The target was riboflavin kinase from the Parcubacteria group.

Target sequence: MQYVIYGKVIKGDSYGRKIGFPTVNLDSKTKKLPRAGVYSGEAMLDGKKYRAGIIIGPGEKIEAHLIGYSGDAYGKNVTLEINKFLREYKKFNTEEELIIQIKKDLELC

Starting minibinder sequence: QLANAKKVLEKVGPNEYAIKNLPRVKDKKTGKLEPFLILVLEPEEDEDEGPVAVLEGIEFTPAAANLSAAERAAIKAAAIAEFMKAIQ

Folding the sequences together gives this model.
């Protein structure tokens, strides 16, 4: 079974945009989520498909970076198809370490 | 919302549904038309709308084994789009 997660984009803290990797934050209708971690996948937004890095964080927080998308998705419906588990969720001591890891993650998407 | 989803879905097992109007293939052994893709749905109670269906995942059936990657992607996109339209 491939997990599918869908819902409306809600306001986030805009941190991803600040560091060069804007994310959509999802208010998920789906209750049964895969375990917390970072995933490769695909996103459907406005009839277009994007390769995506997907984060399922503490408290069932769901974020995705849609590769090649730079618009404002607030209030829109997004559907995520989960492909592969890449790594466990991790806190970073520095922004530089986080950016390095995000680049590695996105190479696998 | 559940009633609208049932218009486009055929139950094929516990929590398992197929889209009625998508292509199928005849199983040579049983003569039965088999879907390529299964939607895994969970029933939920919504405070405002009552019973609703929540899509949790998808699964290709054995009937899809000989489909190309492009055919699989098209079937998946069509099935999810039909479901999302039905629950709007």

All structures and effects described here were predicted by computation, and none was tested in an experiment.

When E56I was introduced into the starting design, predicted binding improved. Binder position 56, on strand 6, kept its backbone hydrogen bond with target V4, while its side-chain packing moved from target K32 to T30. Isoleucine is β-branched and favors an extended backbone, so it may have steadied the pairing between binder and target strands. This variant became the parent, the design on which further edits were made.

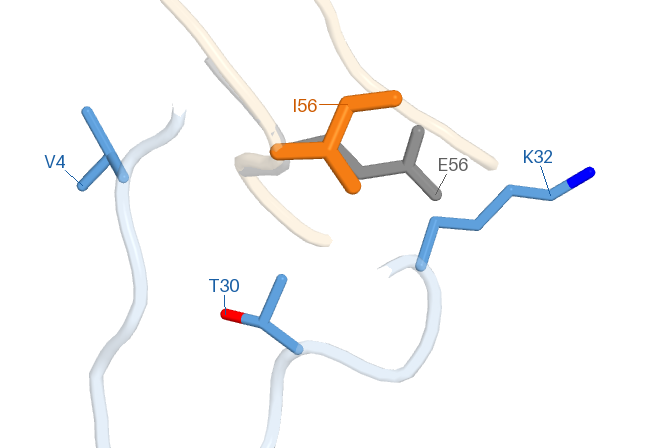
E56I near target V4, T30 and K32, with the old side chain in gray, the new one in orange and target residues in blue. These views use one predicted model apiece and draw its polar contacts as dashes; the text follows the consensus of the predictions, so the two can differ.

With L55F+E59R, recognition of the target was expected to deteriorate. On binder strand 6, L55 had rested against target V4 and Y6 and formed a backbone hydrogen bond to Y6. In a shifted pose, F55 instead met target I5, S28, T30, L33, P34 and I62, while R59 lost the glancing contact of E59 with target M1. The larger ring may have fitted the original site poorly, but the edits were not separated. The parent was kept.

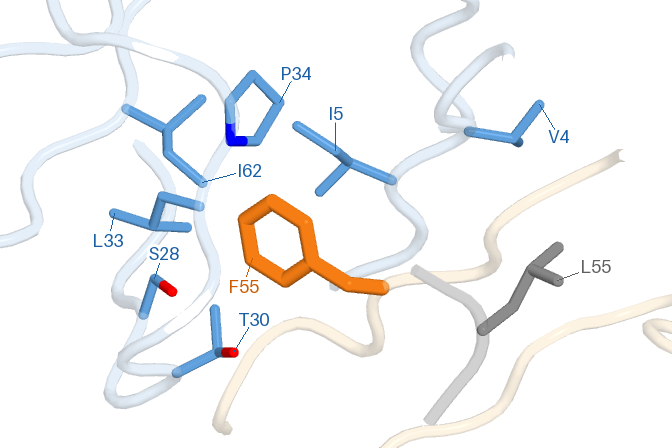
L55F, with the old binder laid onto the new pose, among target V4, I5, S28, T30, L33, P34 and I62.

The modelled effect of I56K+E59G on binding was strongly detrimental. The binder could no longer be placed reliably on the target, so new contacts could not be assigned. Lysine put a charge where binder I56 had lain against target T30, and glycine added flexibility near target M1. Either could have loosened strand 6, and neither was retained.

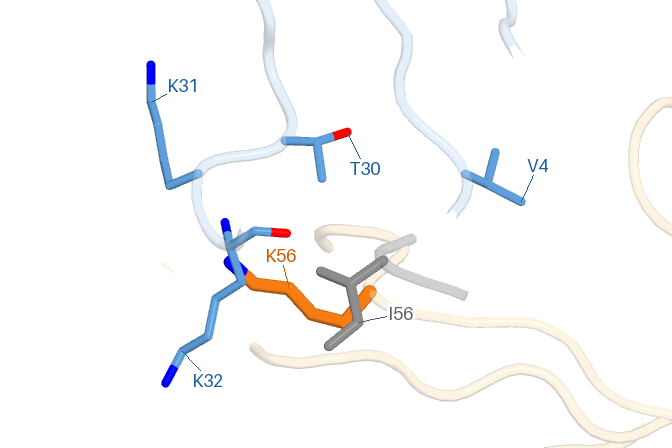
I56K laid onto the parent's pose, with target V4, T30, K31 and K32.

K76I was evaluated next, and the prediction was highly unfavorable. From binder helix 2, K76 had formed a hydrogen bond to target Q2 and a salt bridge with target E81. Isoleucine can supply neither interaction, which probably explained why no dependable binding arrangement emerged. The lysine stayed.

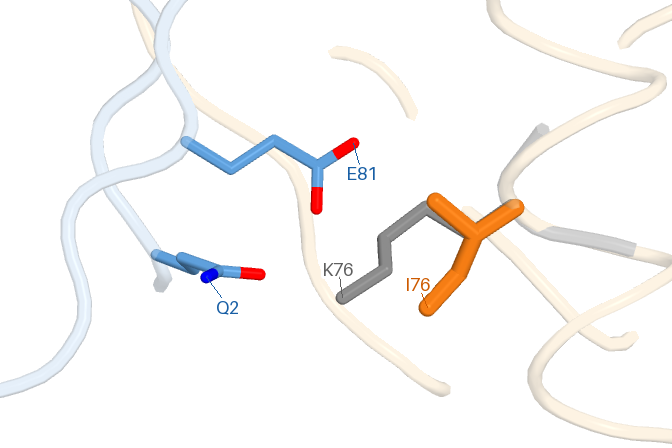
K76I laid onto the parent's pose, with target Q2 and E81.

In the following step, I56K+G57R was predicted to weaken binding severely. Binder G57 had lain at the edge of contact with target M1, Q2, Y3 and V4, where an arginine might crowd the paired strands. However, the variant's position was uncertain, and the loss of binder I56 beside target T30 could also have been responsible. Both edits were dropped.

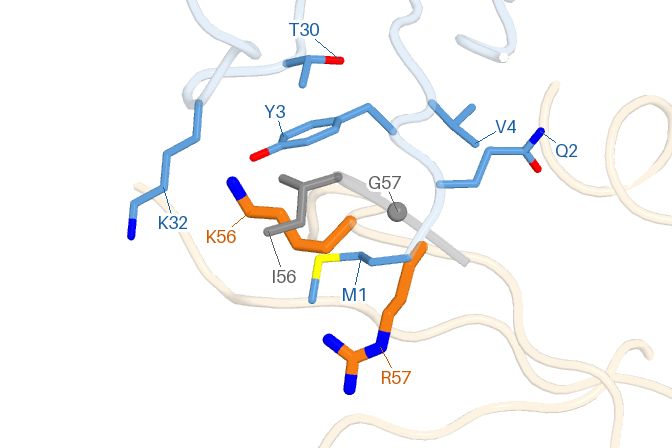
I56K+G57R with target M1, Q2, Y3, V4, T30 and K32.

V54T+G57E made the design bind far worse in the model, leaving no credible pose. Binder V54 had contacted target Y6, K29 and T30, and threonine offered a similar shape with a polar hydroxyl. Glutamate placed bulk and charge beside the target's first residues. Together with the preceding step, this suggested a preference for glycine at binder position 57, although that residue was never changed alone. The parent stood.

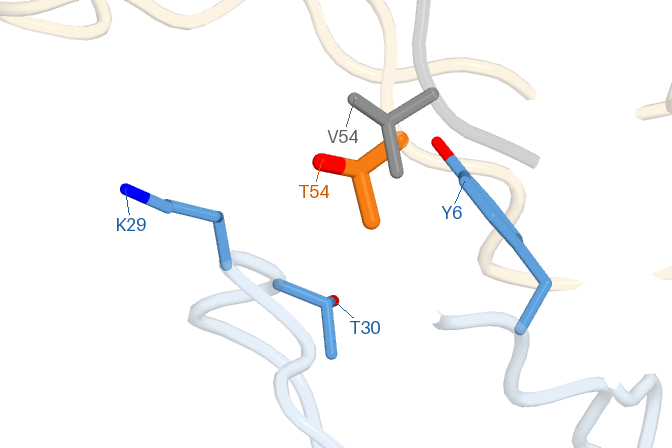
V54T with target Y6, K29 and T30.

When E44D was introduced into the parent, predicted binding held about steady. E44, on binder strand 5, only grazed target K29 and K31, and the shorter aspartate made no lasting contact. With the charge preserved, there was apparently little to lose in this parent. The edit was not carried forward.

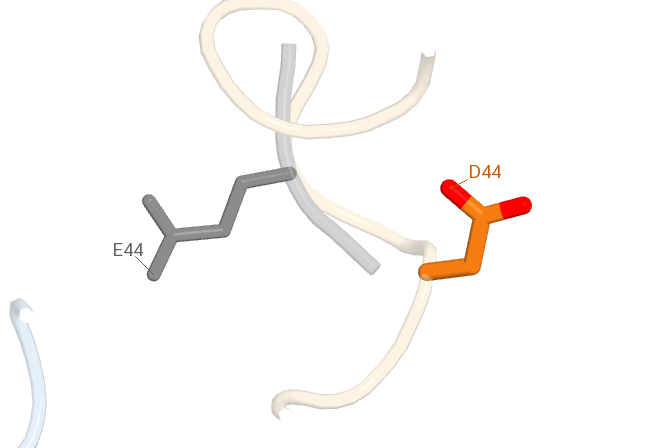
E44D, with the old binder laid onto the new pose and no target residue near enough to be drawn.

With I58V, recognition of the target was expected to improve. This strand 6 residue of the binder kept its backbone hydrogen bond with target Q2 and its packing against target V4, but no longer packed against Q2. Binder I56 also gained contact with target K32. Trimming the side chain while preserving its β-branch may have let the strands settle together more comfortably. The variant became the new parent.

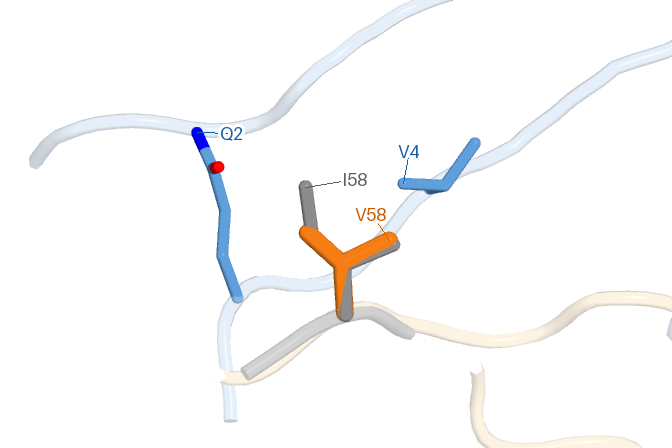
I58V with target Q2 and V4.

The computed effect of M84F on binding was severely detrimental. M84, on binder helix 2, had leaned against target Y6. Although phenylalanine can pack well with tyrosine, its rigid ring may not have fitted a space that suited flexible methionine. The modelled complex was too uncertain to confirm this, and M84 was kept.

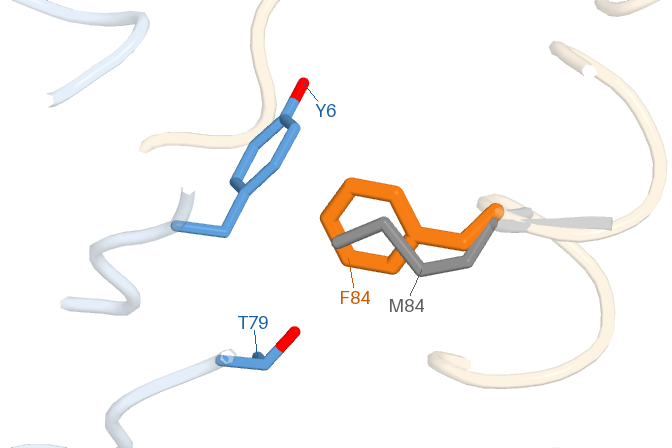
M84F laid onto the parent's pose, with target Y6 and T79.

V58Y was assessed for its effect on binding, and the prediction was strongly unfavorable. The tyrosine preserved the backbone bond with target Q2 and the contact with V4, adding packing against Q2 and a hydrogen bond to target E81. Elsewhere, binder K76 lost its hydrogen bond to target Q2, binder I80 left target E81, and binder I56 left target K32. The large ring thus appeared to gain contacts at its neighbors' expense, and valine was retained.

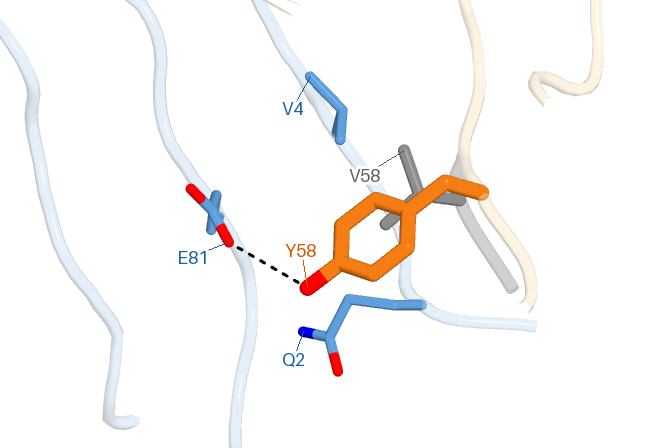
V58Y with target Q2, V4 and E81.

F83L was predicted to weaken binding. F83, on binder helix 2, only brushed target Y6, and leucine made no persistent target contact. Binder V54 and L55 also lost their hold on Y6, including the backbone hydrogen bond from L55, although binder D46 gained contact with target K29. The phenylalanine may therefore have supported the surrounding packing. The parent was unchanged.

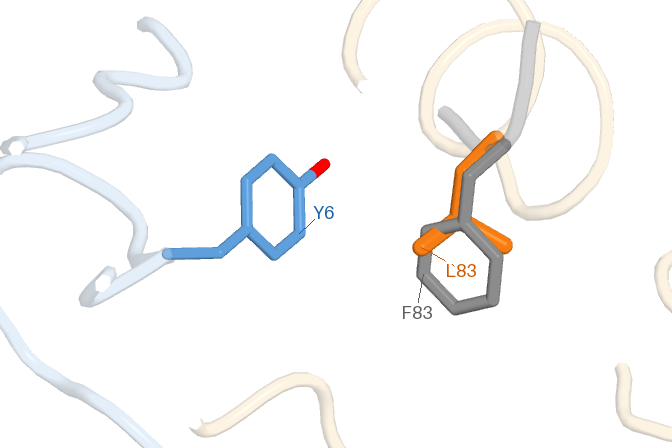
F83L with target Y6.

E42W+A77D made the design bind better in the model. On binder strand 5, tryptophan replaced glutamate against target K32, offering a broad ring to the lysine side chain. On binder helix 2, A77 had scarcely reached target K49, whereas D77 formed a salt bridge with it, despite lying near the like charge of target E81. Binder E44 gained packing against target T30 and a hydrogen bond to the backbone of K31, and contact with target K29 passed from binder V54 to D46. Neither edit could be credited alone, and both entered the parent.

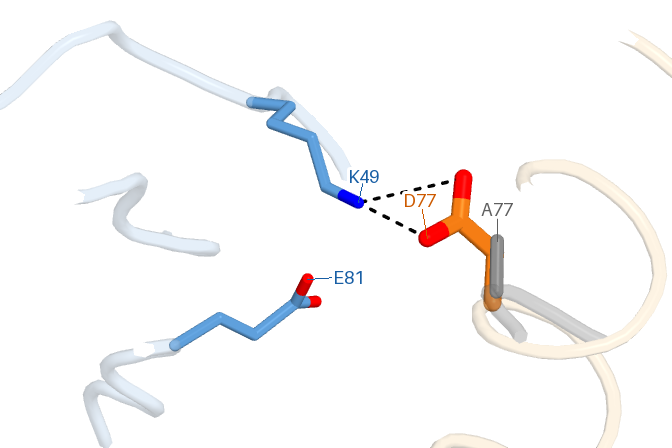
A77D with target K49 and E81.

When L55E+V58L was introduced, predicted binding declined sharply. Binder L58 kept the contacts with target Q2 and V4, but the pose changed. Binder E55 left target V4 and Y6 for I5, T30 and L33 and a hydrogen bond to S28, while binder E44 and D46 lost their recently gained contacts. A charge at a nonpolar packing position was a plausible cause, though a contribution from V58L could not be excluded. Neither edit was kept.

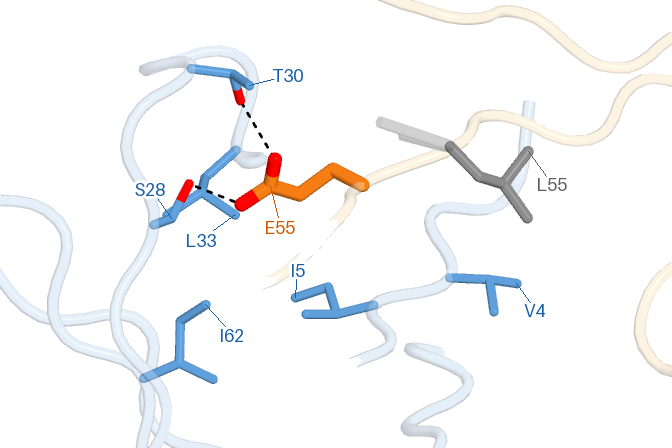
L55E, with the old binder laid onto the new pose, among target V4, I5, S28, T30, L33 and I62.

With W42Q+E44Y, recognition of the target was expected to deteriorate. Binder Q42 hardly reached target K32, against which the tryptophan had rested. Binder Y44 still contacted target K31 but lacked the hydrogen bonds that E44 had made to target T30 and the K31 backbone. Either loss could have loosened the grip of strand 5 on this target loop, and the parent was retained.

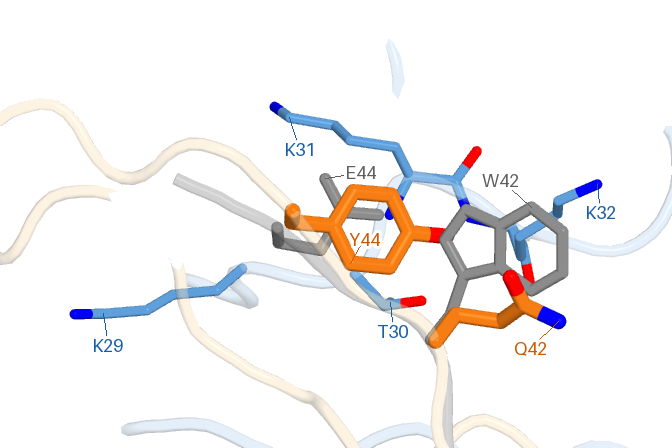
W42Q+E44Y with target K29, T30, K31 and K32.

The predicted effect of E59R+F83V on binding was strongly detrimental. In this parent, binder F83 sat against target Y6 and binder E59 skimmed target M1, whereas neither replacement held a stable contact. The binder moved, bringing its W42 against target M1 and Y3 and breaking contacts of its E44 and D46 with the target loop. Loss of the aromatic ring fitted the F83L result, but E59R may also have contributed. Both edits were discarded.

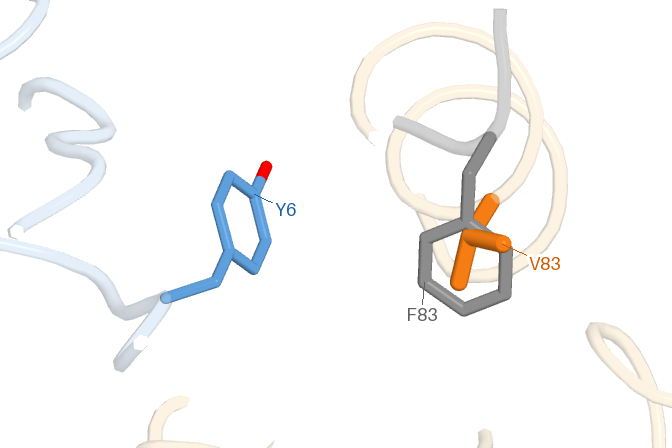
F83V with target Y6.

V54W was evaluated, and the computed outcome was unfavorable. On binder strand 6, valine had touched both target Y6 and T30. Tryptophan kept only Y6, and binder D46 lost its packing against target K29. A compact side chain seemed better suited to this spot between the target's strand and loop, and V54 remained.

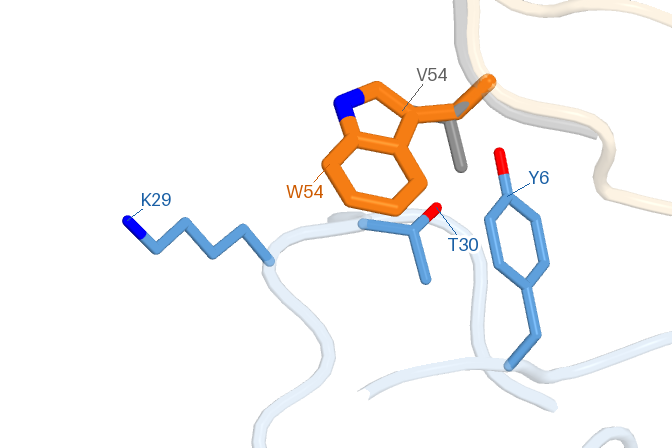
V54W with target Y6, K29 and T30.

K76E was predicted to weaken binding greatly. The edit removed the binder amine that had bonded to target Q2 and E81, and put a negative charge where it would probably repel E81. No trustworthy pose was obtained. Because uncharged isoleucine had also fared very poorly, losing the lysine's interactions may have been enough even without repulsion. K76 was preserved.

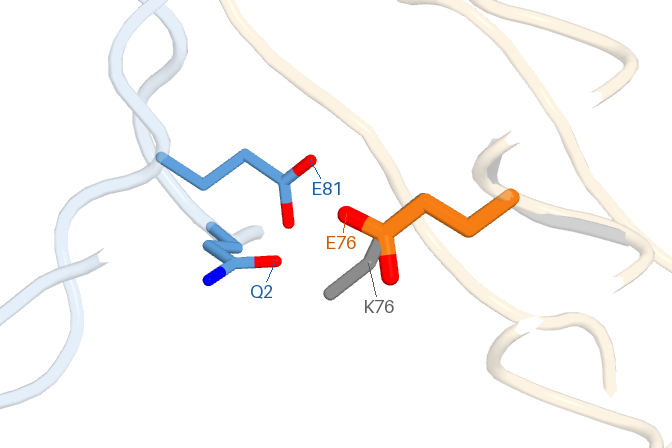
K76E laid onto the parent's pose, with target Q2 and E81.

E59L made the design bind worse in the model. Leucine packed against target M1, which glutamate had only grazed, but the binder changed position. Binder W42 and L55 met target Y3, and binder V54 formed a backbone hydrogen bond with target Y6, while binder E44 and D46 lost contacts with target K29, T30 and K31. The gains apparently did not offset the losses, though the contacts did not explain why the binder moved. The edit was set aside.

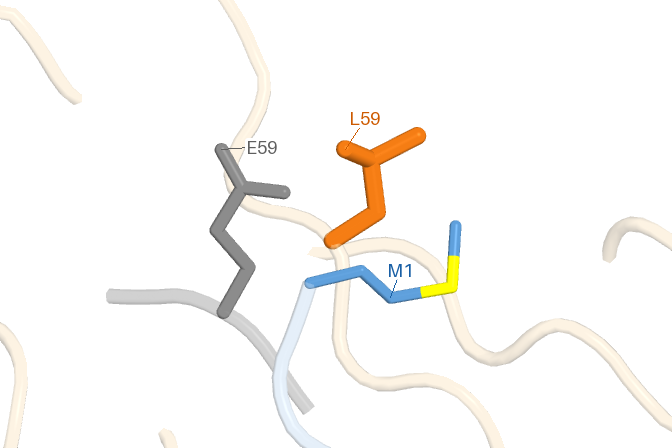
E59L with target M1.

When F83L was introduced into the parent that now carried W42 and D77, predicted binding again declined. Leucine did not maintain the packing of binder F83 against target Y6. The binder was displaced, with its V52 meeting target K29 and its A53 meeting target L26, while its E44 and D46 lost loop contacts. A decline in both backgrounds supported a role for the aromatic ring, and F83 was kept.

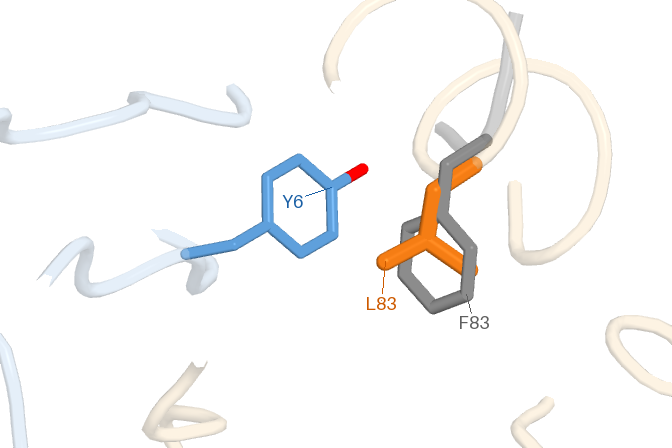
F83L with target Y6.

The best design overall carried E42W+E56I+I58V+A77D. It was predicted to bind far better than the starting design, and its interface was modelled with confidence.

Final minibinder sequence: QLANAKKVLEKVGPNEYAIKNLPRVKDKKTGKLEPFLILVLWPEEDEDEGPVAVLIGVEFTPAAANLSAAERAAIKDAAIAEFMKAIQ

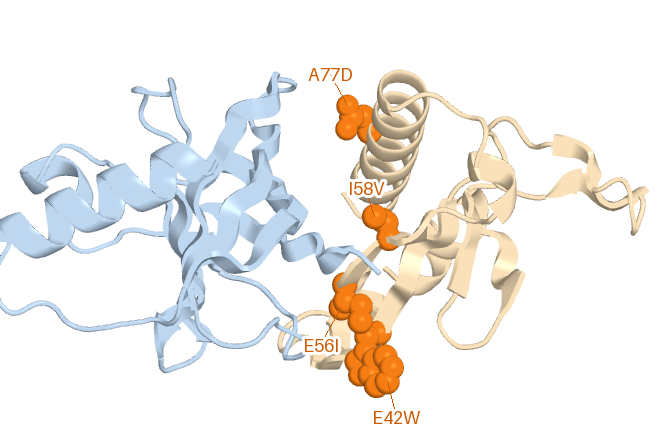
The whole final complex, with the target in pale blue, the binder in pale orange and side chains that differ from the start as orange spheres.

The predictions favored a binder strand paired through its backbone with target Q2, V4 and Y6 and carrying modest aliphatic side chains: V54, L55, I56 and V58, probably with glycine at 57. Around target Y6, they favored an aromatic F83 and a flexible M84 on the binder helix. Binder I87 also contacted that tyrosine, binder I80 met target E81 and binder V40 met target M1, but these positions were not varied.

Among polar contacts, the clearest preference was for binder K76, linking target Q2 and E81. Binder D77 opposite target K49 and binder W42 against target K32 were favored as a pair, while the acidic binder residues E44 and D46 engaged the target loop from K29 to K31. The predictions argued against large aromatic residues at binder positions 54, 58 and 84, smaller aliphatic residues at 83, leucine at 59 and loss of the lysine at 76. On the evidence of combined edits only, they also disfavored phenylalanine or glutamate at 55, lysine at 56 and charged residues at 57.